Biochemist: The target is glycine cleavage system protein H from an unclassified Desulfovibrio: MSLIPEDLRYSKDHMWVRMKDGEAVIGVTDYAQAQMDGITYMRIPSAGSHLAVGEVCGMVESSKPTKDLICPVKGEVAEANVALDSTPELCNKDPYGKGWILRIKTVEAPKDLMDAAAYADFCKTASK

The starting nanobody, numbered sequentially like the target, is: EVQLVESGGGLVQAGGSLRLSCVASGITIEGGFLAWYRQPPGNERDWVATIIDDYTSYADSVKGRFTVSRDNAKNTLYLQMNSLEPEDTATYYCWDLDNAIWGQGTLVTVSS

Predicted complex (target, then binder):
């Protein structure tokens, strides 16, 4: 089944968030990458861009229709994972590690994120 | 040298339409990752719409009323705003998320 690390937080748009020292690292969950039937292309913003919660922060192409990446935190992009330009399958193979997408400097704690147990339950009911 | 310049704002009656333009110079916006934001008076900036190449996405508050588009020959991003409401009153900004730059904004006022 889908891997859901217990030390992360999760959005209803299937993004994971790792918080540390006023920064958030985000990416797609193992559940999300599996539902996309493998990721083949990603478009993400450059460092220096500001993002709001709920804003489109990228797009993903796979064998399925193009899907929005929905930003789960508010802040400024400190770093974008440039490896995904040539190797987007890192999101499939290692979604919580090398498949990270953006590191974002945040000024406020994100709200309305789920813990792993709540996200697991969410995925059971939102299997679409 | 690299600039985004918004225009087309103004005063419009509720129910009316406006088209905003964002002209880029120093960069080519073809295939680009751009967005429109707005800042209502006294409030934070809100996301309005995004275009990535030909893929578009909209905030719920503007779906069906606003359309983002791009004219590559004119190096210009557009926001067509229909059925305007007083709550659409804001300064509208265009952002280029590939280059992390934004414009100076154009004011839209919708009177009731």

Structural biologist: All structures and binding effects here are computed, and none is measured.

Biochemist: What happens with Phe33Ile/Tyr55His?

Structural biologist: Phe33, in CDR1, rests on the target's Arg43, Ile44, Pro45, Cys57 and Gly58. Tyr55, in CDR2, lies against the target's Thr66 and hydrogen-bonds to its Asp68. The pair is predicted to be severely damaging, leaving no reliable pose. Both side chains shrink, which may cost packing, but their effects can't be separated.

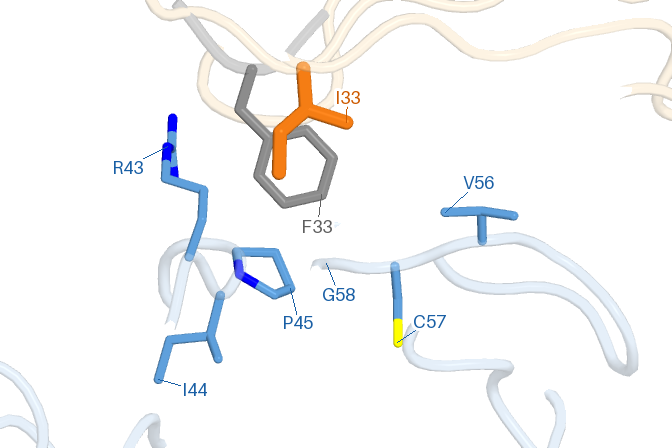
Phe33Ile near target residues including Arg43, Pro45 and Cys57, with the old side chain gray, the new one orange and the target's residues blue. These views use one predicted model apiece and draw its polar contacts as dashes; the text counts only contacts that most of the models share.

Biochemist: And Phe33Asp alone?

Structural biologist: It replaces the same ring over the target's Ile44, Pro45 and Cys57. This is predicted to be highly damaging, again without a trustworthy pose. A short, charged side chain probably can't cover that largely nonpolar patch. The starting design remains the template.

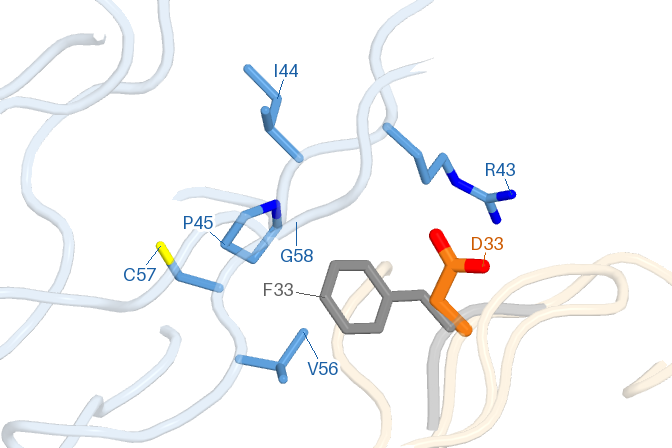
Phe33Asp, laid onto the template's pose, near the target's Ile44, Pro45 and Cys57.

Biochemist: What about Asn99Tyr/Ala100Val in CDR3?

Structural biologist: Asn99 only grazes the target's Ser46, and Ala100 sits against its Gly48. The variant is predicted to be advantageous and becomes the template. Tyr99 finds no lasting contact, but Val100 reaches both Ser46 and Gly48, and the binder's Leu97 now packs against the target's Ser49. A snugger fit along this loop may explain the gain, though neither edit is isolated.

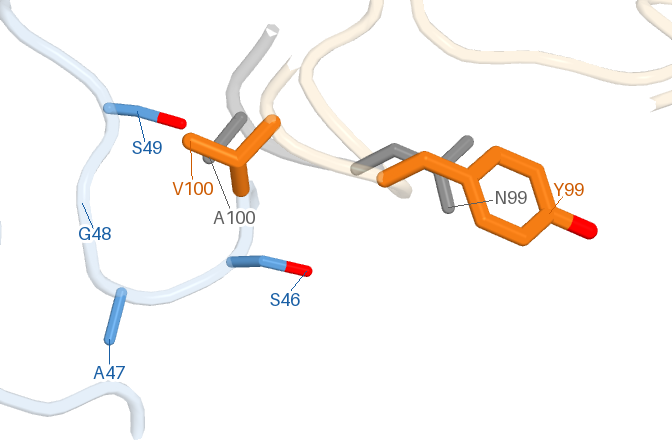
Asn99Tyr/Ala100Val beside the target's Ser46, Ala47, Gly48 and Ser49.

Biochemist: How does Asp98Leu fare?

Structural biologist: Asp98 forms a salt bridge with the target's Arg43 and a backbone hydrogen bond to its Ser46. The swap is predicted to be tolerated, with no real change, so the template stays. Leucine keeps the backbone bond, and the binder's Asp53 pairs with Arg43 instead, perhaps making up for the lost charge.

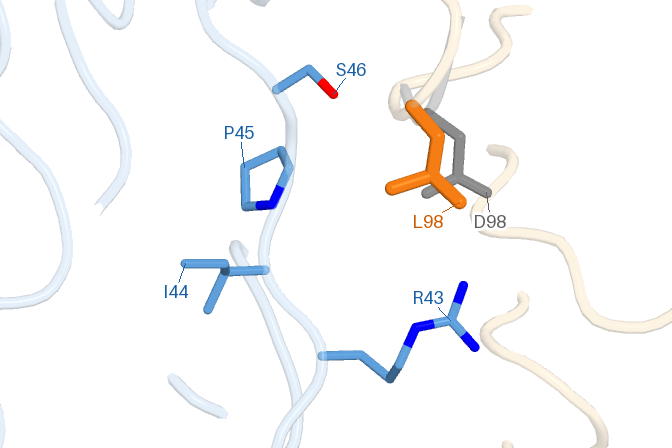
Asp98Leu near the target's Arg43, Ile44, Pro45 and Ser46.

Biochemist: What does Thr56Ile do?

Structural biologist: Thr56, in CDR2, has no persistent contact with the target. The edit is predicted to be advantageous, and Ile56 joins the template. It makes no steady contact either, so the interface doesn't explain the gain.

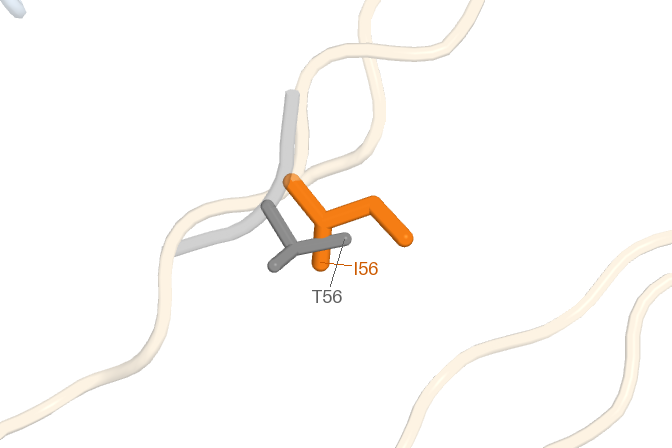
Thr56Ile, with no target residue close enough to draw.

Biochemist: And Ile29Leu/Gly31Asn/Ile56Thr?

Structural biologist: Ile29, in CDR1, and Ile56 don't engage the target, while Gly31's backbone hydrogen-bonds to the target's Arg43. Together the edits are predicted to be neutral, and none is kept. Asn31 retains the backbone bond, the other two make no steady contact, and the binder's Asp53 bridges to Arg43. Thr56 returns at no net cost, so isoleucine there seems dispensable in this combination.

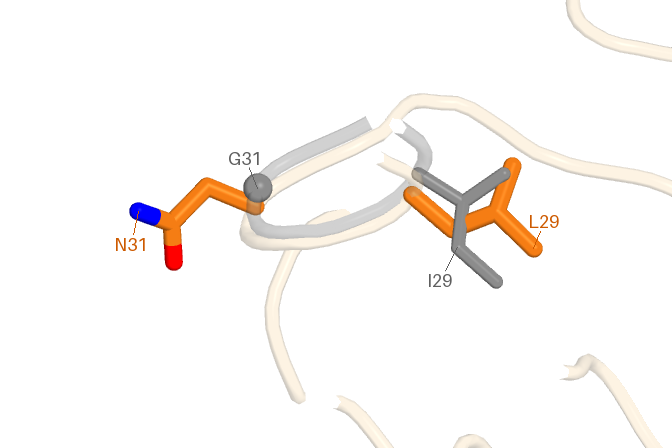
Ile29Leu/Gly31Asn, with no target residue near enough to show.

Biochemist: What if it's Gly31Asn/Tyr99Asn?

Structural biologist: Gly31 has that backbone bond to the target's Arg43, and Tyr99 has no steady partner. This pair is predicted to be tolerated without improving anything, so the template stands. Asn31 preserves the bond, Asn99 stays free, and the binder's Asp53 again pairs with Arg43. That hints that Val100 matters more than Tyr99 in the earlier gain.

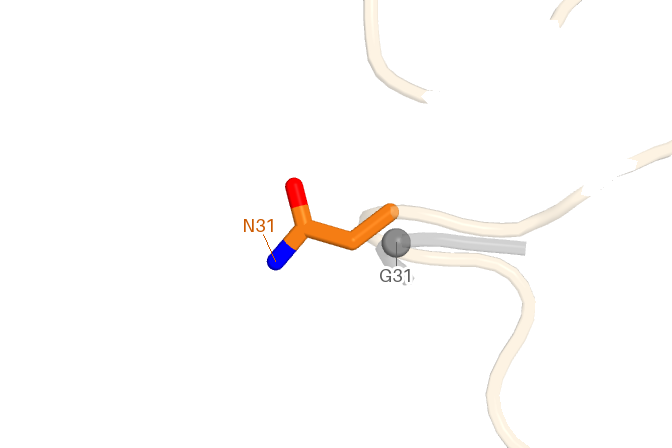
Gly31Asn, with no target residue within drawing range.

Biochemist: How about Tyr55Asn/Leu97Arg?

Structural biologist: Tyr55 covers the target's Met59, Thr66 and Asp68, hydrogen-bonding to the last. Leu97 packs against the target's Pro45 and Ser49, while its backbone bonds to Ser46 and Ser49. The combination is predicted to be damaging and is dropped. Asn55 still bonds to Asp68. Arg97 keeps the Ser46 bond and gains a salt bridge to the target's Glu55 and a hydrogen bond to its His50 backbone. But both positions lose their packing, and the Ser49 bond goes too, which the new polar contacts apparently don't repay.

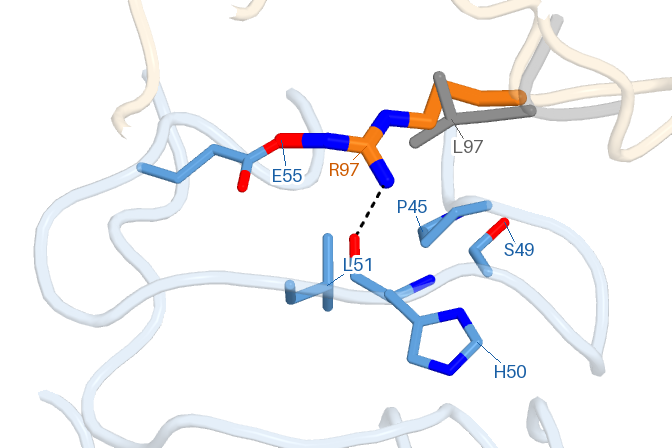
Leu97Arg near the target's Pro45, Ser49, His50 and Glu55.

Biochemist: What comes of Ile52Leu/Tyr55Phe?

Structural biologist: Ile52, in CDR2, touches the target's Arg43, Gly58 and Met59, and Tyr55 has the packing and Asp68 bond just described. These edits are predicted to be advantageous, and both enter the template. Leu52 adds the target's Val56. Phe55 gives up the hydrogen bond but extends its packing to the target's Val56 and Lys67.

The surroundings shift too. The binder's Trp47 reaches the target's Ala52, and its Thr50 packs against and bonds to the target's Glu55. Meanwhile Phe33 loses touch with Arg43 and Gly58, and the binder's Tyr37 stops packing on Glu55. Broader nonpolar coverage plausibly drives the gain, with the credit shared.

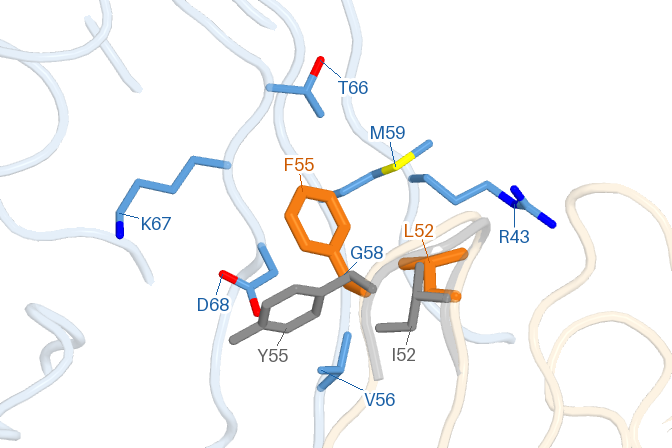
Ile52Leu/Tyr55Phe, with the old binder laid onto the new pose, near the target's Val56, Met59, Lys67 and Asp68.

Biochemist: And Thr28Asp/Asp98Glu?

Structural biologist: Thr28, in CDR1, has no steady contact, while Asp98 holds the target's Arg43 by charge and its Ser46 through the backbone. The prediction is that the pair is tolerated but changes little, and it isn't carried forward. Asp28 stays unengaged, the binder's Asp53 also pairs with Arg43, and Glu98 reproduces aspartate's interactions, which probably explains the similar result.

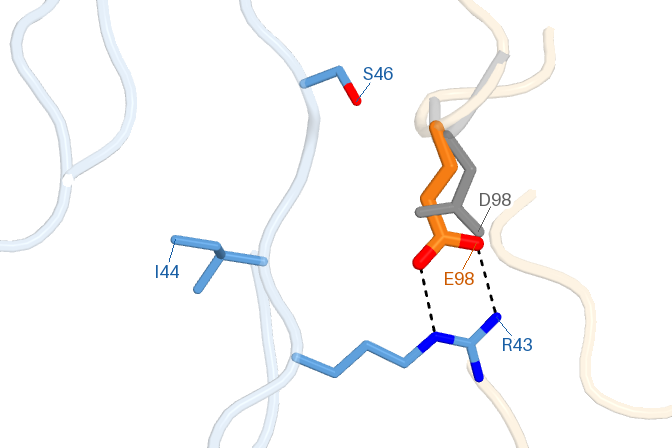
Asp98Glu beside the target's Arg43, Ile44 and Ser46.

Biochemist: What about Phe33Met/Trp95Asn?

Structural biologist: Phe33 now lies on the target's Ile44, Pro45, Val56 and Cys57, and Trp95, in CDR3, on its Ser49. This variant is predicted to be damaging, so the template keeps both rings. Met33 holds most of the patch but misses Val56, and Asn95 has no stable contact. Lost packing at either site could be responsible.

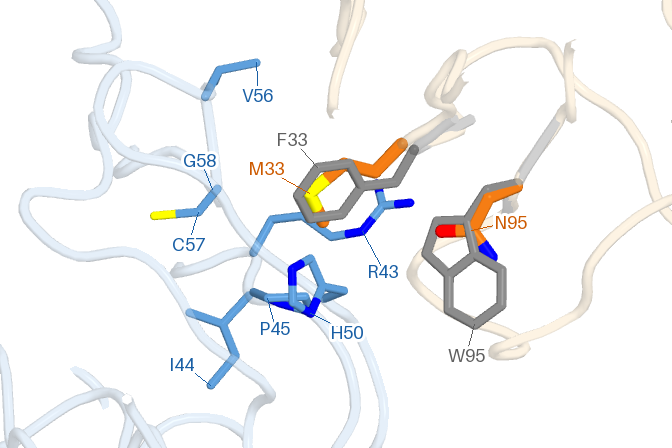
Phe33Met/Trp95Asn near target residues including Pro45, His50, Val56 and Cys57.

Biochemist: How does Leu52Ile/Ser57Leu turn out?

Structural biologist: Leu52 contacts the target's Arg43, Val56, Gly58 and Met59. Ser57, also in CDR2, nestles against the target's Glu55 and Val56 and hydrogen-bonds to the Val56 backbone. The pair is predicted to be very damaging, with no dependable pose, and is discarded. Earlier templates accommodate Ile52, so suspicion falls on Leu57, which lacks the hydroxyl and may be too bulky, though it isn't tried alone.

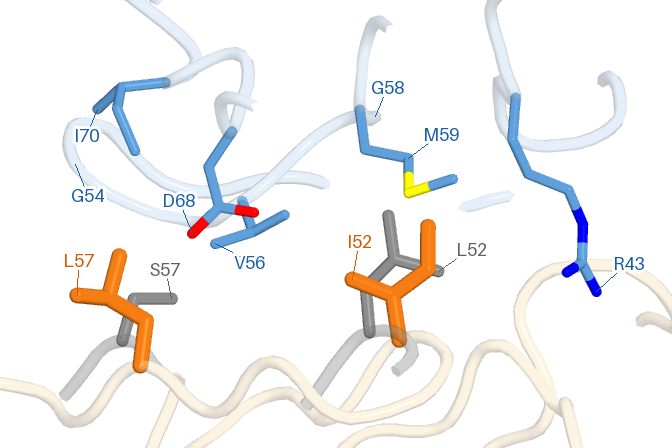
Leu52Ile/Ser57Leu near the target's Gly54, Val56, Met59 and Asp68.

Biochemist: And Phe33Gly/Val100Thr?

Structural biologist: Phe33 covers the patch around the target's Pro45 and Cys57, and Val100 touches its Ser46 and Gly48. The effect is predicted to be severely damaging, and the template is unchanged. No credible pose emerges. Threonine resembles valine in shape, so deleting the ring seems the likelier cause.

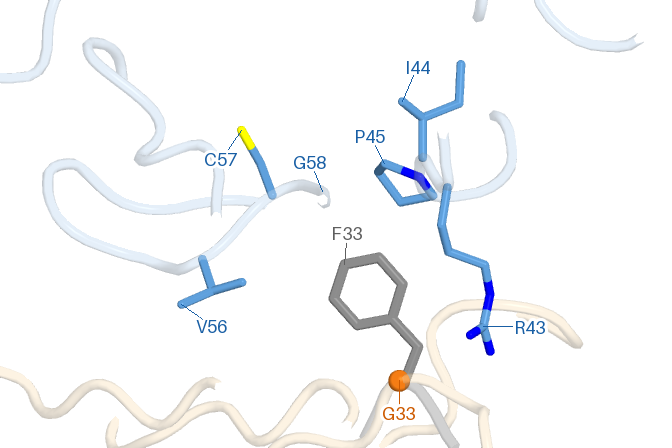
Phe33Gly, laid onto the template's pose, near the target's Ile44, Pro45, Val56 and Cys57.

Biochemist: What happens with Asp53Gln/Asp98Glu/Tyr99Asn?

Structural biologist: Asp53, in CDR2, leans on the target's Met59, Asp98 engages its Arg43 and Ser46, and Tyr99 has no regular partner. The trio is predicted to be advantageous and becomes the template. Gln53 stays on Met59, and Asn99 is free. Glu98 keeps the salt bridge and backbone bond and also packs against Arg43. The other two edits each appear in neutral variants, so Gln53 may matter, perhaps by leaving Arg43 to Glu98, but nothing isolates it.

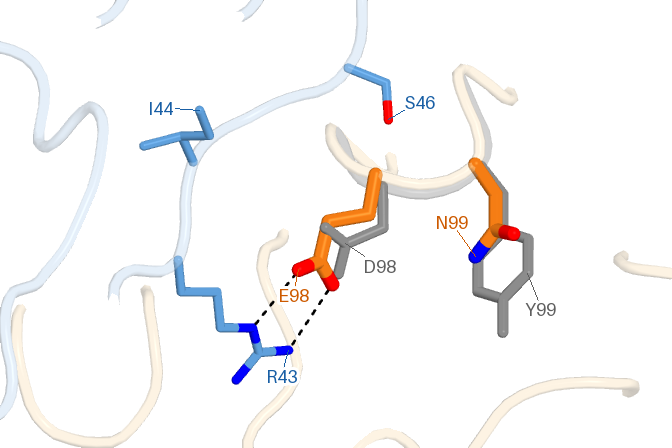
Asp98Glu/Tyr99Asn near the target's Arg43, Ile44 and Ser46.

Biochemist: How about Leu52Ala/Leu97Gly?

Structural biologist: Leu52 spans the target's Arg43, Val56, Gly58 and Met59. Leu97 rests on its Pro45 and Ser49, with backbone bonds to Ser46 and Ser49. Trimming both is predicted to be highly damaging, so the leucines stay. The pose becomes uncertain, probably because packing is lost in both loops, and glycine may also loosen CDR3.

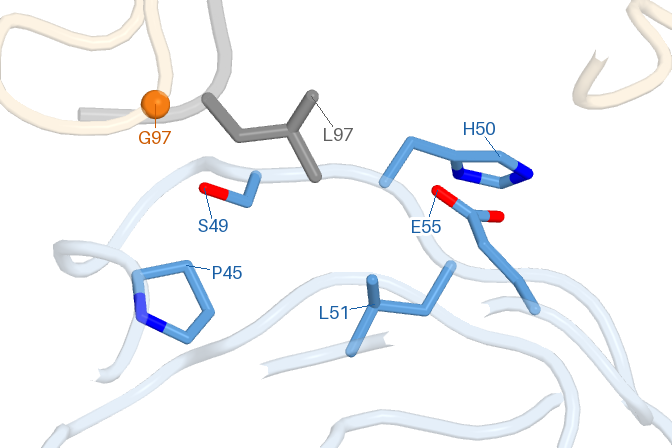
Leu97Gly near the target's Pro45, Ser49, His50 and Glu55.

Biochemist: And Phe33Leu/Thr50Ile/Leu97Gly?

Structural biologist: Phe33 touches the target's Ile44, Pro45, Val56, Cys57 and Gly58. Thr50, in CDR2, packs against and hydrogen-bonds to its Glu55, and Leu97 holds its Pro45, Ser46 and Ser49. This set is predicted to be strongly damaging and isn't kept. With no reliable pose, the smaller side chain at 33, the missing hydroxyl at 50 and the glycine at 97 all remain suspects.

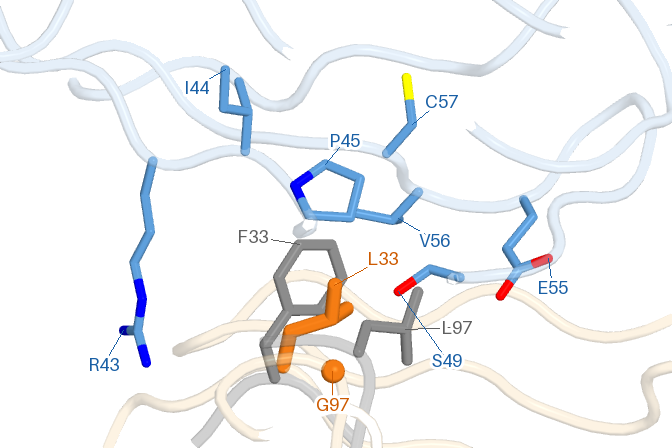
Phe33Leu/Leu97Gly, laid onto the template's pose, near the target's Pro45, Ser49, Val56 and Cys57.

Biochemist: Which design is best overall?

Structural biologist: The current template, which carries Ile52Leu/Asp53Gln/Tyr55Phe/Thr56Ile/Asp98Glu/Ala100Val, with position 99 back to asparagine. It is predicted to be far better than the start, with a confidently modelled interface. Its sequence is: EVQLVESGGGLVQAGGSLRLSCVASGITIEGGFLAWYRQPPGNERDWVATILQDFISYADSVKGRFTVSRDNAKNTLYLQMNSLEPEDTATYYCWDLENVIWGQGTLVTVSS

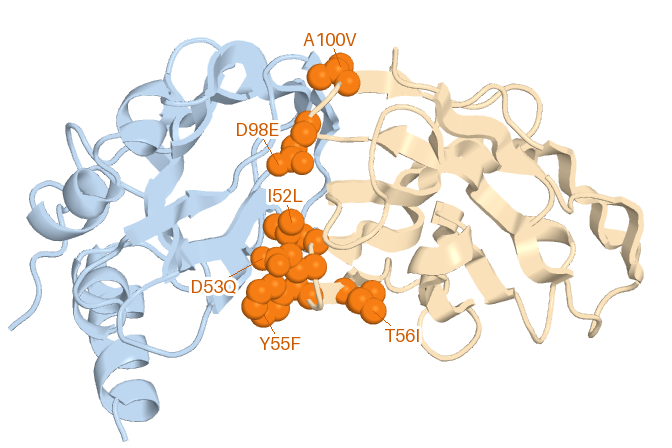
The whole final complex, with the target pale blue, the binder pale orange and the side chains that differ from the start as orange spheres.

Biochemist: So what does this target want from a binder?

Structural biologist: The predictions favor nonpolar packing across its strands and loops. That means phenylalanine at binder position 33 over the target's Pro45 and Cys57, Leu52 and Phe55 around its Val56 and Met59, and Leu97 on its Pro45 and Ser49. Trp95 and Val100 add packing alongside.

Polar contacts frame that surface. The binder's Tyr37 and Thr50 bond to the target's Glu55, and its Ser57 to the target's Val56 backbone. Glu98, together with Gln53, suits the target's Arg43, although an earlier template tolerates losing the charge at 98. Binder positions 28, 29, 31 and 99 appear permissive, and the benefit of Ile56 is unexplained.

The predictions argue most directly against aspartate at 33, and every variant replacing that ring fares worse. From combined edits, they also disfavor stripping the side chains at 52, 95 or 97, adding bulk at 57, and trading packing at 55 and 97 for polar contacts.